# Fitting a minibinder to a ferredoxin

A proline sits in a surface loop of this target, directly after a cysteine, offering a small, rigid, nonpolar ring for a binder to gather around. The target is a 4Fe-4S ferredoxin from the TACK group of archaea, and the binder was a helical miniprotein of 94 residues.

Target sequence: MIASGKALLTQRIKVSRGEIHIIDERCKQCRLCIELCPKEVLQESEKVNEKGYHLPEVIEKPEEGKICVACGICEIACPEYAIWVKEKKKNHQNGEINGKSSSNR

Starting binder: GSLMARVERMSPAEAFRAIAELIARYAEREEDPETRRDMRIRAKIFMAGYFYETGRTEVARRRYRRALRAMRPPPEADRLGRAAYRMHRYFRRQ

Backbone model:
């Protein structure tokens, strides 16, 4: 992801997990996110939004190394702002930075 | 996407250029002119990454800022677009 100013790609793919979020009504089925995902965790689905566009879906296959690593390429590339990625911390049980920031998840 | 499946084996510069070129090819086939324009802007953002990784950091920064100024912002009034709007602002901070 270019967001760091030093480009996420210069670190190759970070060793982290990402959570992909899709805003259905914005997608226009351009397929860029599918074609650009270096971990191949996105594919076209049968699900269709209100305008008749097929949405991408997340399909991970950890045994093949096909897991989202929060590289951000899909969110930067999407011309419609329909897809974004949330980086997940390895402290998944707590989900907290200081132990009390968000216990209601 | 077999090209993008190999991006992990590319140098960072090669990866940025490959991504930019793929987006540009999709833009050439895009029928909607606004979407085509927005795709071309994304290609320029990745091309700025290419300039950065090849040592032309001043060129990269100027092109990145020019591309960001040209980007259509996400809809601000759309509650469903607030997360995408934050990502747009995030890019502007870089």
């Amino acid at each position: 992801m270019i967001a760091s100013g030093k480009a996420l790609l210069t670190q190759r793919i970070k060793v982290s997990r990402g959570e992909i979020h899709i805003i259905d009504e914005r997608c226009k089925q351009c397929r860029l996110c599918i074609e650009l995902c270096p971990k191949e965790v996105l594919q076209e689905s049968e699900k269709v939004n209100e305008k008749g566009y097929h949405l991408p879906e997340v399909i991970e296959k950890p045994e093949e190394g096909k897991i989202c690593v929060a590289c951000g390429i899909c969110e930067i590339a999407c011309p419609e702002y329909a897809i974004w990625v949330k980086e997940k911390k390895k402290n998944h049980q707590n989900g907290e930075i200081n132990g009390k920031s968000s216990s209601n998840r | 996407g077999s090209l993008m499946a190999r991006v992990e084996r590319m140098s960072p510069a090669e990866a940025f250029r490959a991504i930019a070129e793929l987006i540009a090819r999709y833009a050439e086939r895009e029928e909607d002119p606004e979407t085509r324009r927005d795709m071309r802007i994304r290609a320029k953002i990745f091309m700025a990454g290419y300039f950065y990784e090849t040592g032309r950091t001043e060129v990269a920064r100027r092109r990145y800022r020019r591309a960001l100024r040209a980007m259509r912002p996400p809809p601000e009034a759309d509650r469903l677009g607030r997360a995408a709007y934050r990502m747009h602002r995030y890019f502007r901070r870089q």

That proline is the target's Pro79, and the binder's third helix initially lay against it. The binder's second helix covered the target's Leu32 and Leu36, while its Phe46 met a nonpolar patch formed by the target's Ile73, Ile76 and Ala77.

All structures here were modelled, and all effects on binding were computed from those models, not measured. Each mutant was built on, and compared with, the best binder so far, called the working design.

## D38Q

Asp38, in the binder's third helix, rested against the target's Pro79. D38Q left the binder a stronger one in the prediction, and the mutant became the working design.

Gln38 kept that contact. The binder settled differently, and its Arg42 gained a contact with the target's Cys78 and a hydrogen bond to Tyr81. A neutral amide may be easier than a carboxylate to place beside a proline ring, especially near the target's acidic Glu80.

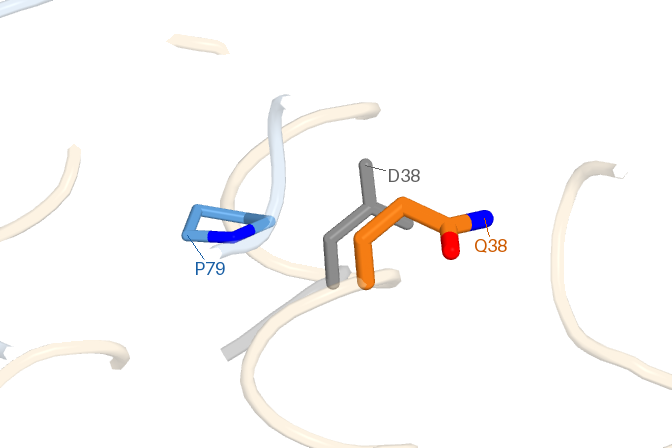
D38Q beside the target's Pro79, with the old side chain in gray, the new one in orange and target residues in blue. Here and below, any dashes link polar atoms that lie close in one sampled model; some don't hold up in repeat predictions, and the text doesn't count them.

## L80V

Leu80, in the binder's fifth helix, had no lasting contact with the target. Carrying L80V, the binder was predicted to bind like the working design, so leucine stayed. Valine made no consistent contact either, which probably explains the indifference.

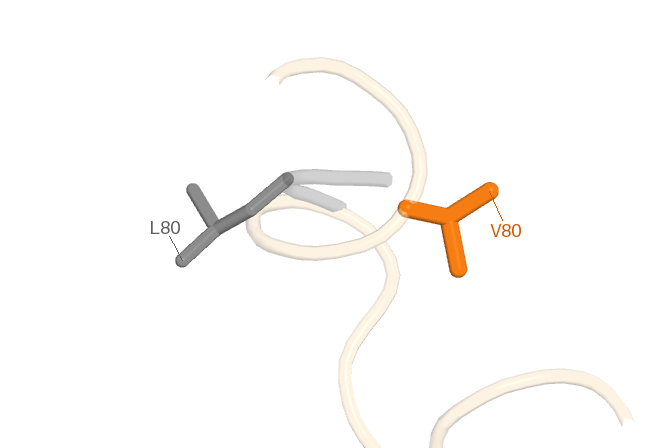
L80V, with the old binder overlaid on the new pose and no target residue near enough to draw.

## E76P

Glu76, in a binder loop, only grazed the target's Arg26. When E76P was evaluated, the mutant was computed to bind more strongly, and it became the working design.

The proline had no regular partner, but the binder repositioned. Its Pro73 reached the target's Tyr81, its Arg79 reached Glu75 and its Arg86 reached Ala70, while its Arg42 lost the two recently gained contacts. Proline restricts the backbone, so the benefit may have come from shaping the loop and the helix after it.

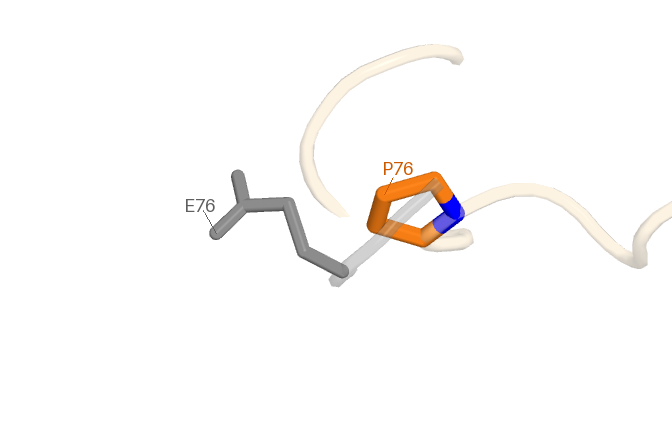
E76P, with the old binder overlaid on the new pose and no target residue within drawing range.

## L3M

Leu3, in the binder's first helix, brushed the target's Leu36. Following L3M, predicted binding was essentially unaltered, and the mutation was dropped. Methionine found no stable contact, but there had been little to lose.

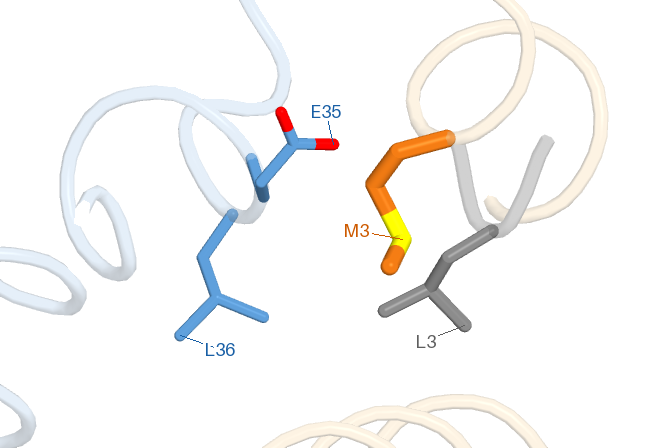
L3M near the target's Glu35 and Leu36.

## I45Q+P73L+Y90L

The binder's Ile45 touched the target's Ile76, and its Pro73 lay against Tyr81 with a backbone hydrogen bond. Its Tyr90 spanned the target's Pro38, Val69 and Cys71. I45Q+P73L+Y90L left a far weaker binder in the model and was discarded.

Gln45 still reached the target's Ile76, but Leu73 only skimmed Tyr81, and Leu90 gave up the tyrosine's partners for a faint touch on Ile73. The backbone hydrogen bond between the binder's Met87 and the target's Cys71 also disappeared. Losing the broad aromatic ring is a plausible cause, as is putting a polar group against an isoleucine, but the mutations were not separated.

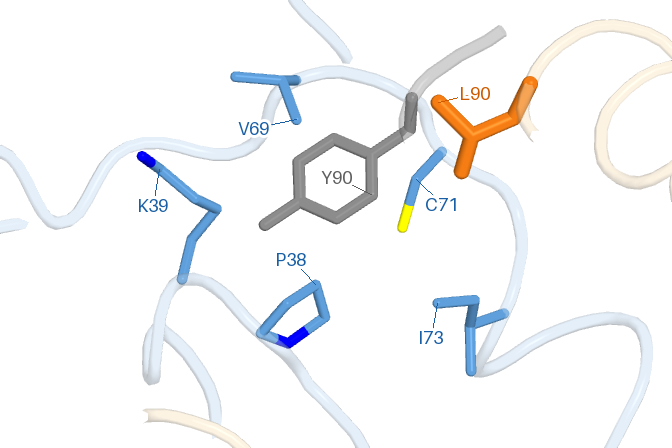
Y90L among the target's Pro38, Lys39, Val69, Cys71 and Ile73.

## A5Q+F46E+F91M

The binder's Ala5 had no regular partner, its Phe46 covered the target's Ile73, Ile76 and Ala77, and its Phe91 touched Ile73. Carrying A5Q+F46E+F91M, the binder was predicted to bind far worse than the working design, which was retained.

Gln5 hydrogen-bonded to the target's Glu40 and Met91 met Ile76, but Glu46 lost its hold on the patch. The binder moved, taking its Ile19 and Leu22 off the target's Leu36. F46E is the likeliest culprit, since burying a charge against hydrocarbon is costly, though it was never tested alone.

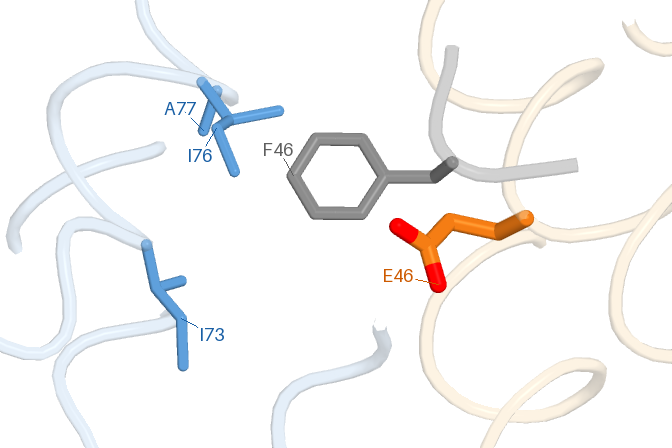
F46E beside the target's Ile73, Ile76 and Ala77.

## R86F

Arg86, in the binder's fifth helix, formed a salt bridge with the target's Glu75, hydrogen-bonded to the Ala70 backbone and touched Glu87. On evaluation, the R86F mutant was expected to bind more weakly, so arginine stayed.

Phe86 turned to the target's Ile13 and Ile76, and the binder was displaced, losing the backbone bond from its Met87 to the target's Cys71. The new nonpolar contacts apparently could not replace a positive charge between two glutamates.

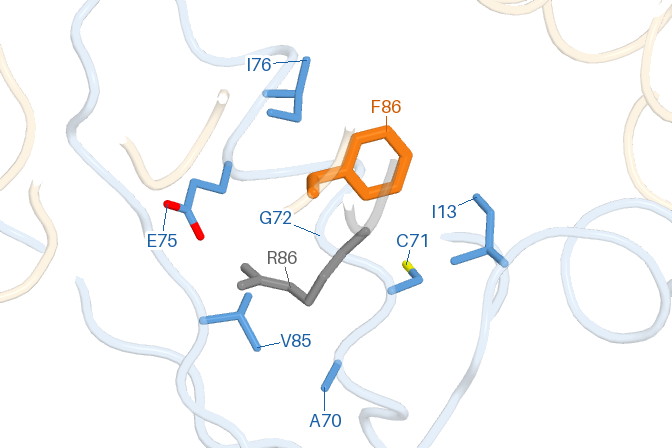
R86F with the target's Ile13, Ala70, Cys71, Gly72, Glu75, Ile76 and Val85.

## L3F+L22F+Y26F

The binder's Leu3 brushed the target's Leu36, its Leu22 sat against that same leucine, and its Tyr26 lay on Leu32 and Glu35. Following L3F+L22F+Y26F, predicted binding was enhanced, and this mutant became the working design.

Phe3 made proper contact with the target's Leu36, Phe22 spread across Leu32, Glu35 and Leu36, and Phe26 kept the tyrosine's partners. Elsewhere, the binder's Arg42 added a hydrogen bond to the target's Pro79 backbone. Fuller coverage of the two leucines probably helped, but no single mutation can take the credit.

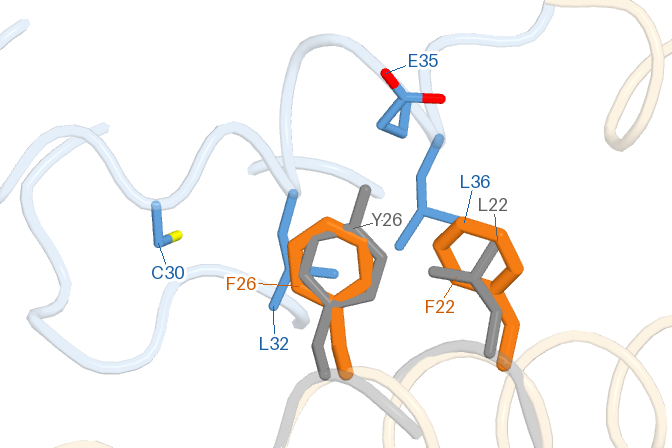
Y26F and L22F against the target's Cys30, Leu32, Glu35 and Leu36.

## F91M

The binder's Phe91 rested on the target's Ile73. F91M alone left an about equally good binder in the prediction and was not kept. Methionine preserved the contact, suggesting that a flexible nonpolar chain suffices here. That also points away from F91M as the cause of the earlier large loss, although the background differed.

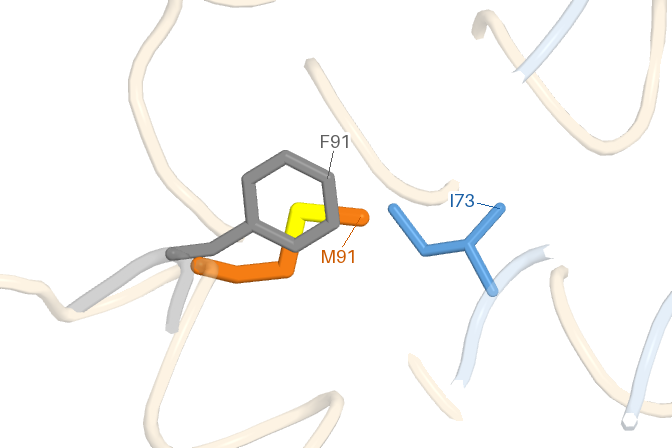
F91M next to the target's Ile73.

## F3I

The binder's Phe3 lay against the target's Leu36. Carrying F3I, the binder was modelled to bind like the working design, so phenylalanine remained. Ile3 only skirted the target's Glu35 and Leu36, which suggests that the ring at position 3 contributed little to the triple mutant's gain.

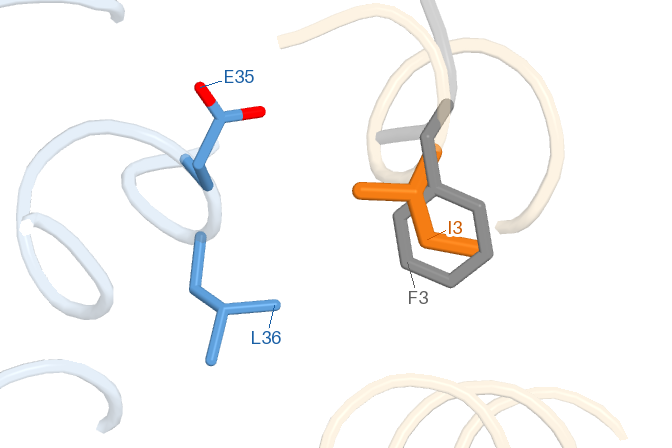
F3I near the target's Glu35 and Leu36, with the old binder overlaid on the new pose.

## F26W

The binder's Phe26 covered the target's Leu32 and Glu35. Once evaluated, the F26W mutant was predicted to bind about as strongly as the working design and was set aside. Tryptophan kept both contacts and added a hydrogen bond to the target's Cys30 backbone. That bond may only have repaid the cost of taking the polar groups out of water.

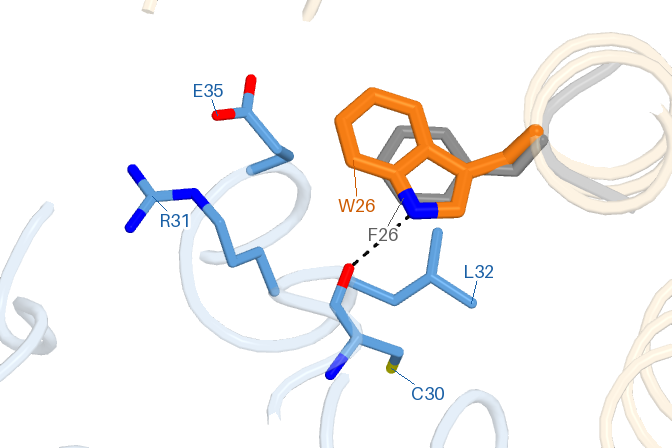
F26W with the target's Cys30, Arg31, Leu32 and Glu35.

## E8D

Glu8, in the binder's first helix, was marginally in touch with the target's Pro38. Following E8D, computed binding was much the same, and glutamate stayed. The shorter aspartate made an equally faint contact, consistent with a peripheral position.

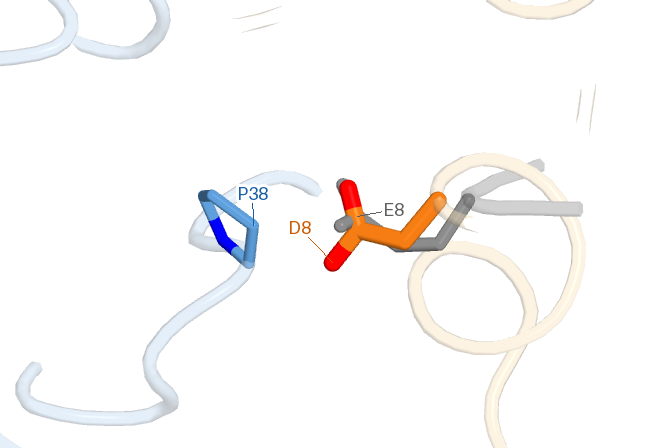
E8D near the target's Pro38.

## R86K

The binder's Arg86 paired with the target's Glu75, touched Glu87 and hydrogen-bonded to the backbones of Ala70 and Val85. R86K left a binder of similar predicted strength and was not adopted.

Lysine lost those bonds but formed its own salt bridge with the target's Glu87. Taken with R86F, this suggests that positive charge matters more here than arginine's particular hydrogen bonds.

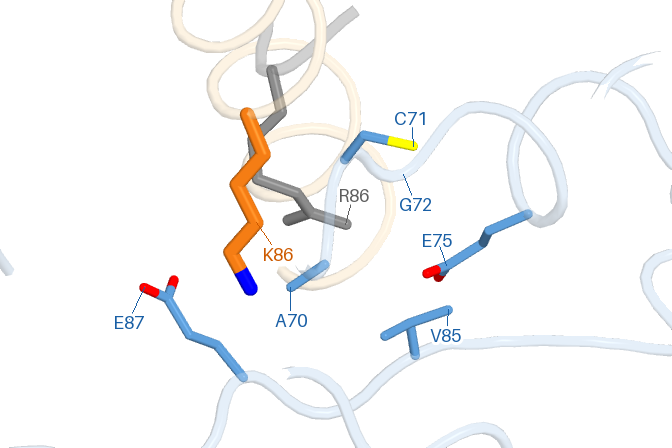
R86K among the target's Ala70, Cys71, Gly72, Glu75, Val85 and Glu87.

## P73I

The binder's loop residue Pro73 now touched the target's Arg26 and Glu80. Carrying P73I, the binder was expected to bind like the working design, which stayed in place.

Ile73 kept only the Arg26 contact. The binder's neighboring Arg72 gained a salt bridge to the target's Glu80 but approached the like-charged Lys28, and these effects may have balanced out.

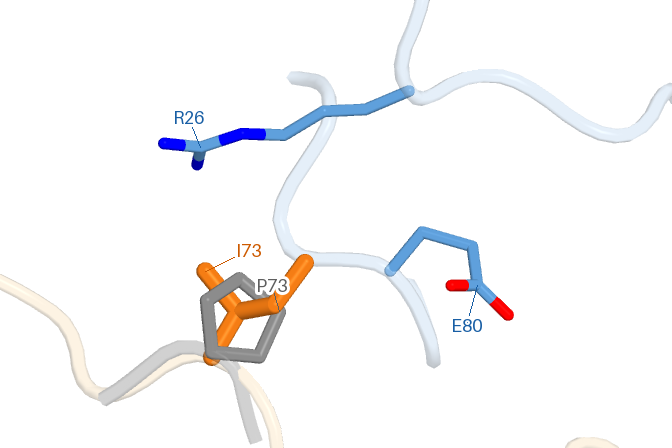
P73I beside the target's Arg26 and Glu80.

## R79H

The binder's Arg79 lay against the target's Glu75 and Trp84. In evaluation, the R79H mutant was computed to bind about as strongly as the working design and was not carried forward. Histidine kept only Trp84. The arginine had formed no salt bridge with Glu75, so that contact was probably cheap to lose.

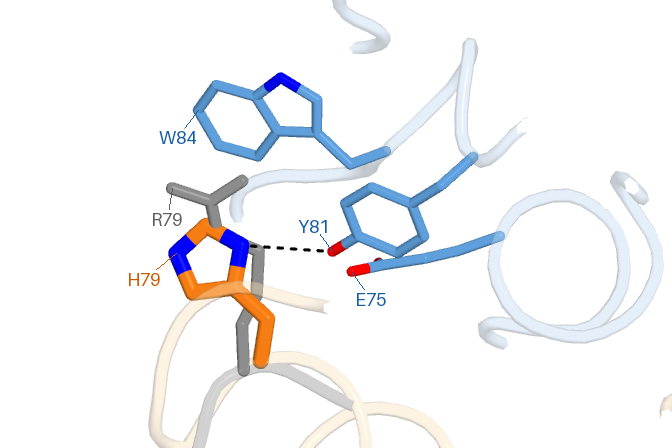
R79H with the target's Glu75, Tyr81 and Trp84, the old binder overlaid on the new pose.

## M39W

Met39, in the binder's third helix, nestled among the target's Cys30, Leu32 and Pro79. Following M39W, predicted binding was reduced, and methionine was retained.

Trp39 lost the target's Leu32. The binder's Thr35 and Gln38 both came off Pro79, and Thr35 lost its hydrogen bond to the target's Glu80. The rigid indole was probably too bulky for this spot and pried its neighbors away.

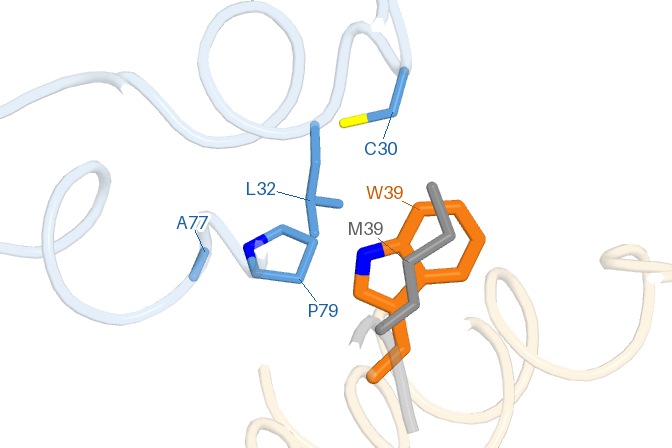
M39W against the target's Cys30, Leu32, Ala77 and Pro79.

## D32A

Asp32, in a binder loop, had formed a salt bridge with the target's Lys28 in the starting design but now only grazed it. D32A left an about equally good binder in the model and was not kept. Alanine had no lasting contact, so the charge pair seems to have been dispensable by this stage.

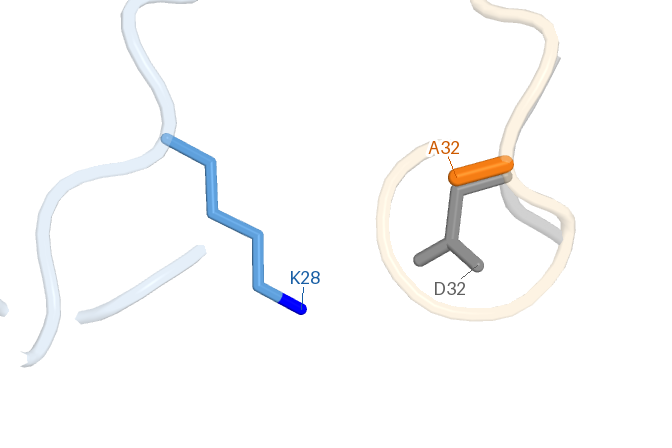
D32A near the target's Lys28.

## A83L

Ala83, in the binder's fifth helix, touched the target's Glu75 and Ile76. Carrying A83L, the binder was predicted to bind like the working design, so alanine stayed.

Leucine had the same partners. The binder's Met71 and Pro73 gained contacts with the target's Tyr81, while its Arg42 lost the Cys78 contact and the bond to the Pro79 backbone. The added bulk seems to have traded one set of interactions for another.

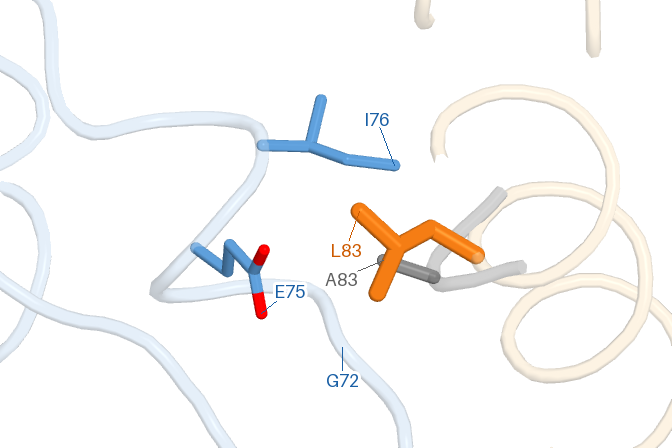
A83L with the target's Gly72, Glu75 and Ile76.

## What this target wants

The best design overall carried L3F+L22F+Y26F+D38Q+E76P. It was predicted to bind far better than the starting binder, with a confidently modelled interface.

Final binder: GSFMARVERMSPAEAFRAIAEFIARFAEREEDPETRRQMRIRAKIFMAGYFYETGRTEVARRRYRRALRAMRPPPPADRLGRAAYRMHRYFRRQ

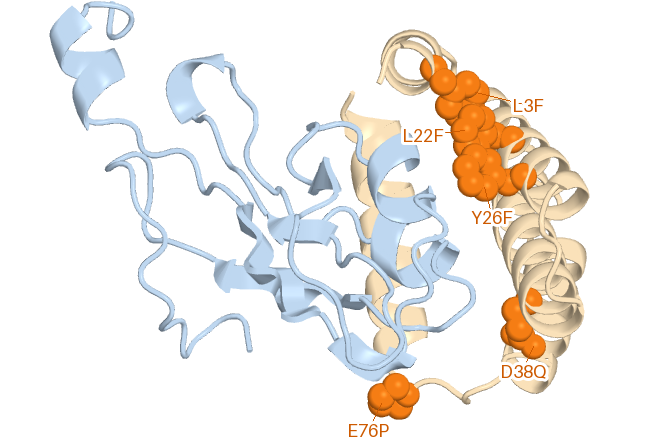
The final complex, with the target in pale blue, the binder in pale orange and side chains that differ from the start as orange spheres.

The predictions favor broad nonpolar coverage of the target's Leu32 and Leu36, supplied by the binder's Ile19, Phe22, Ile23 and Phe26. Position 26 accepted either phenylalanine or tryptophan, and position 3 was permissive.

Around the target's Pro79, they favor neutral glutamine at binder position 38 and slim, flexible methionine at 39. The binder's Arg42, never mutated, bonded to the target's backbone there. Proline at binder position 76 appears to help by shaping the loop.

Over the target's Ile73 and Ile76, the models favor nonpolar residues at binder positions 45, 46 and 91, with Tyr90 alongside covering the target's Pro38, Val69 and Cys71. The evidence for 45, 46 and 90 comes only from combined mutants. Binder position 86 is best given arginine or lysine, facing the target's Glu75 and Glu87.

The predictions argue against a bulky ring at binder position 39, a nonpolar ring in place of the charge at 86 and, less certainly, an acid at 46 or a smaller side chain at 90.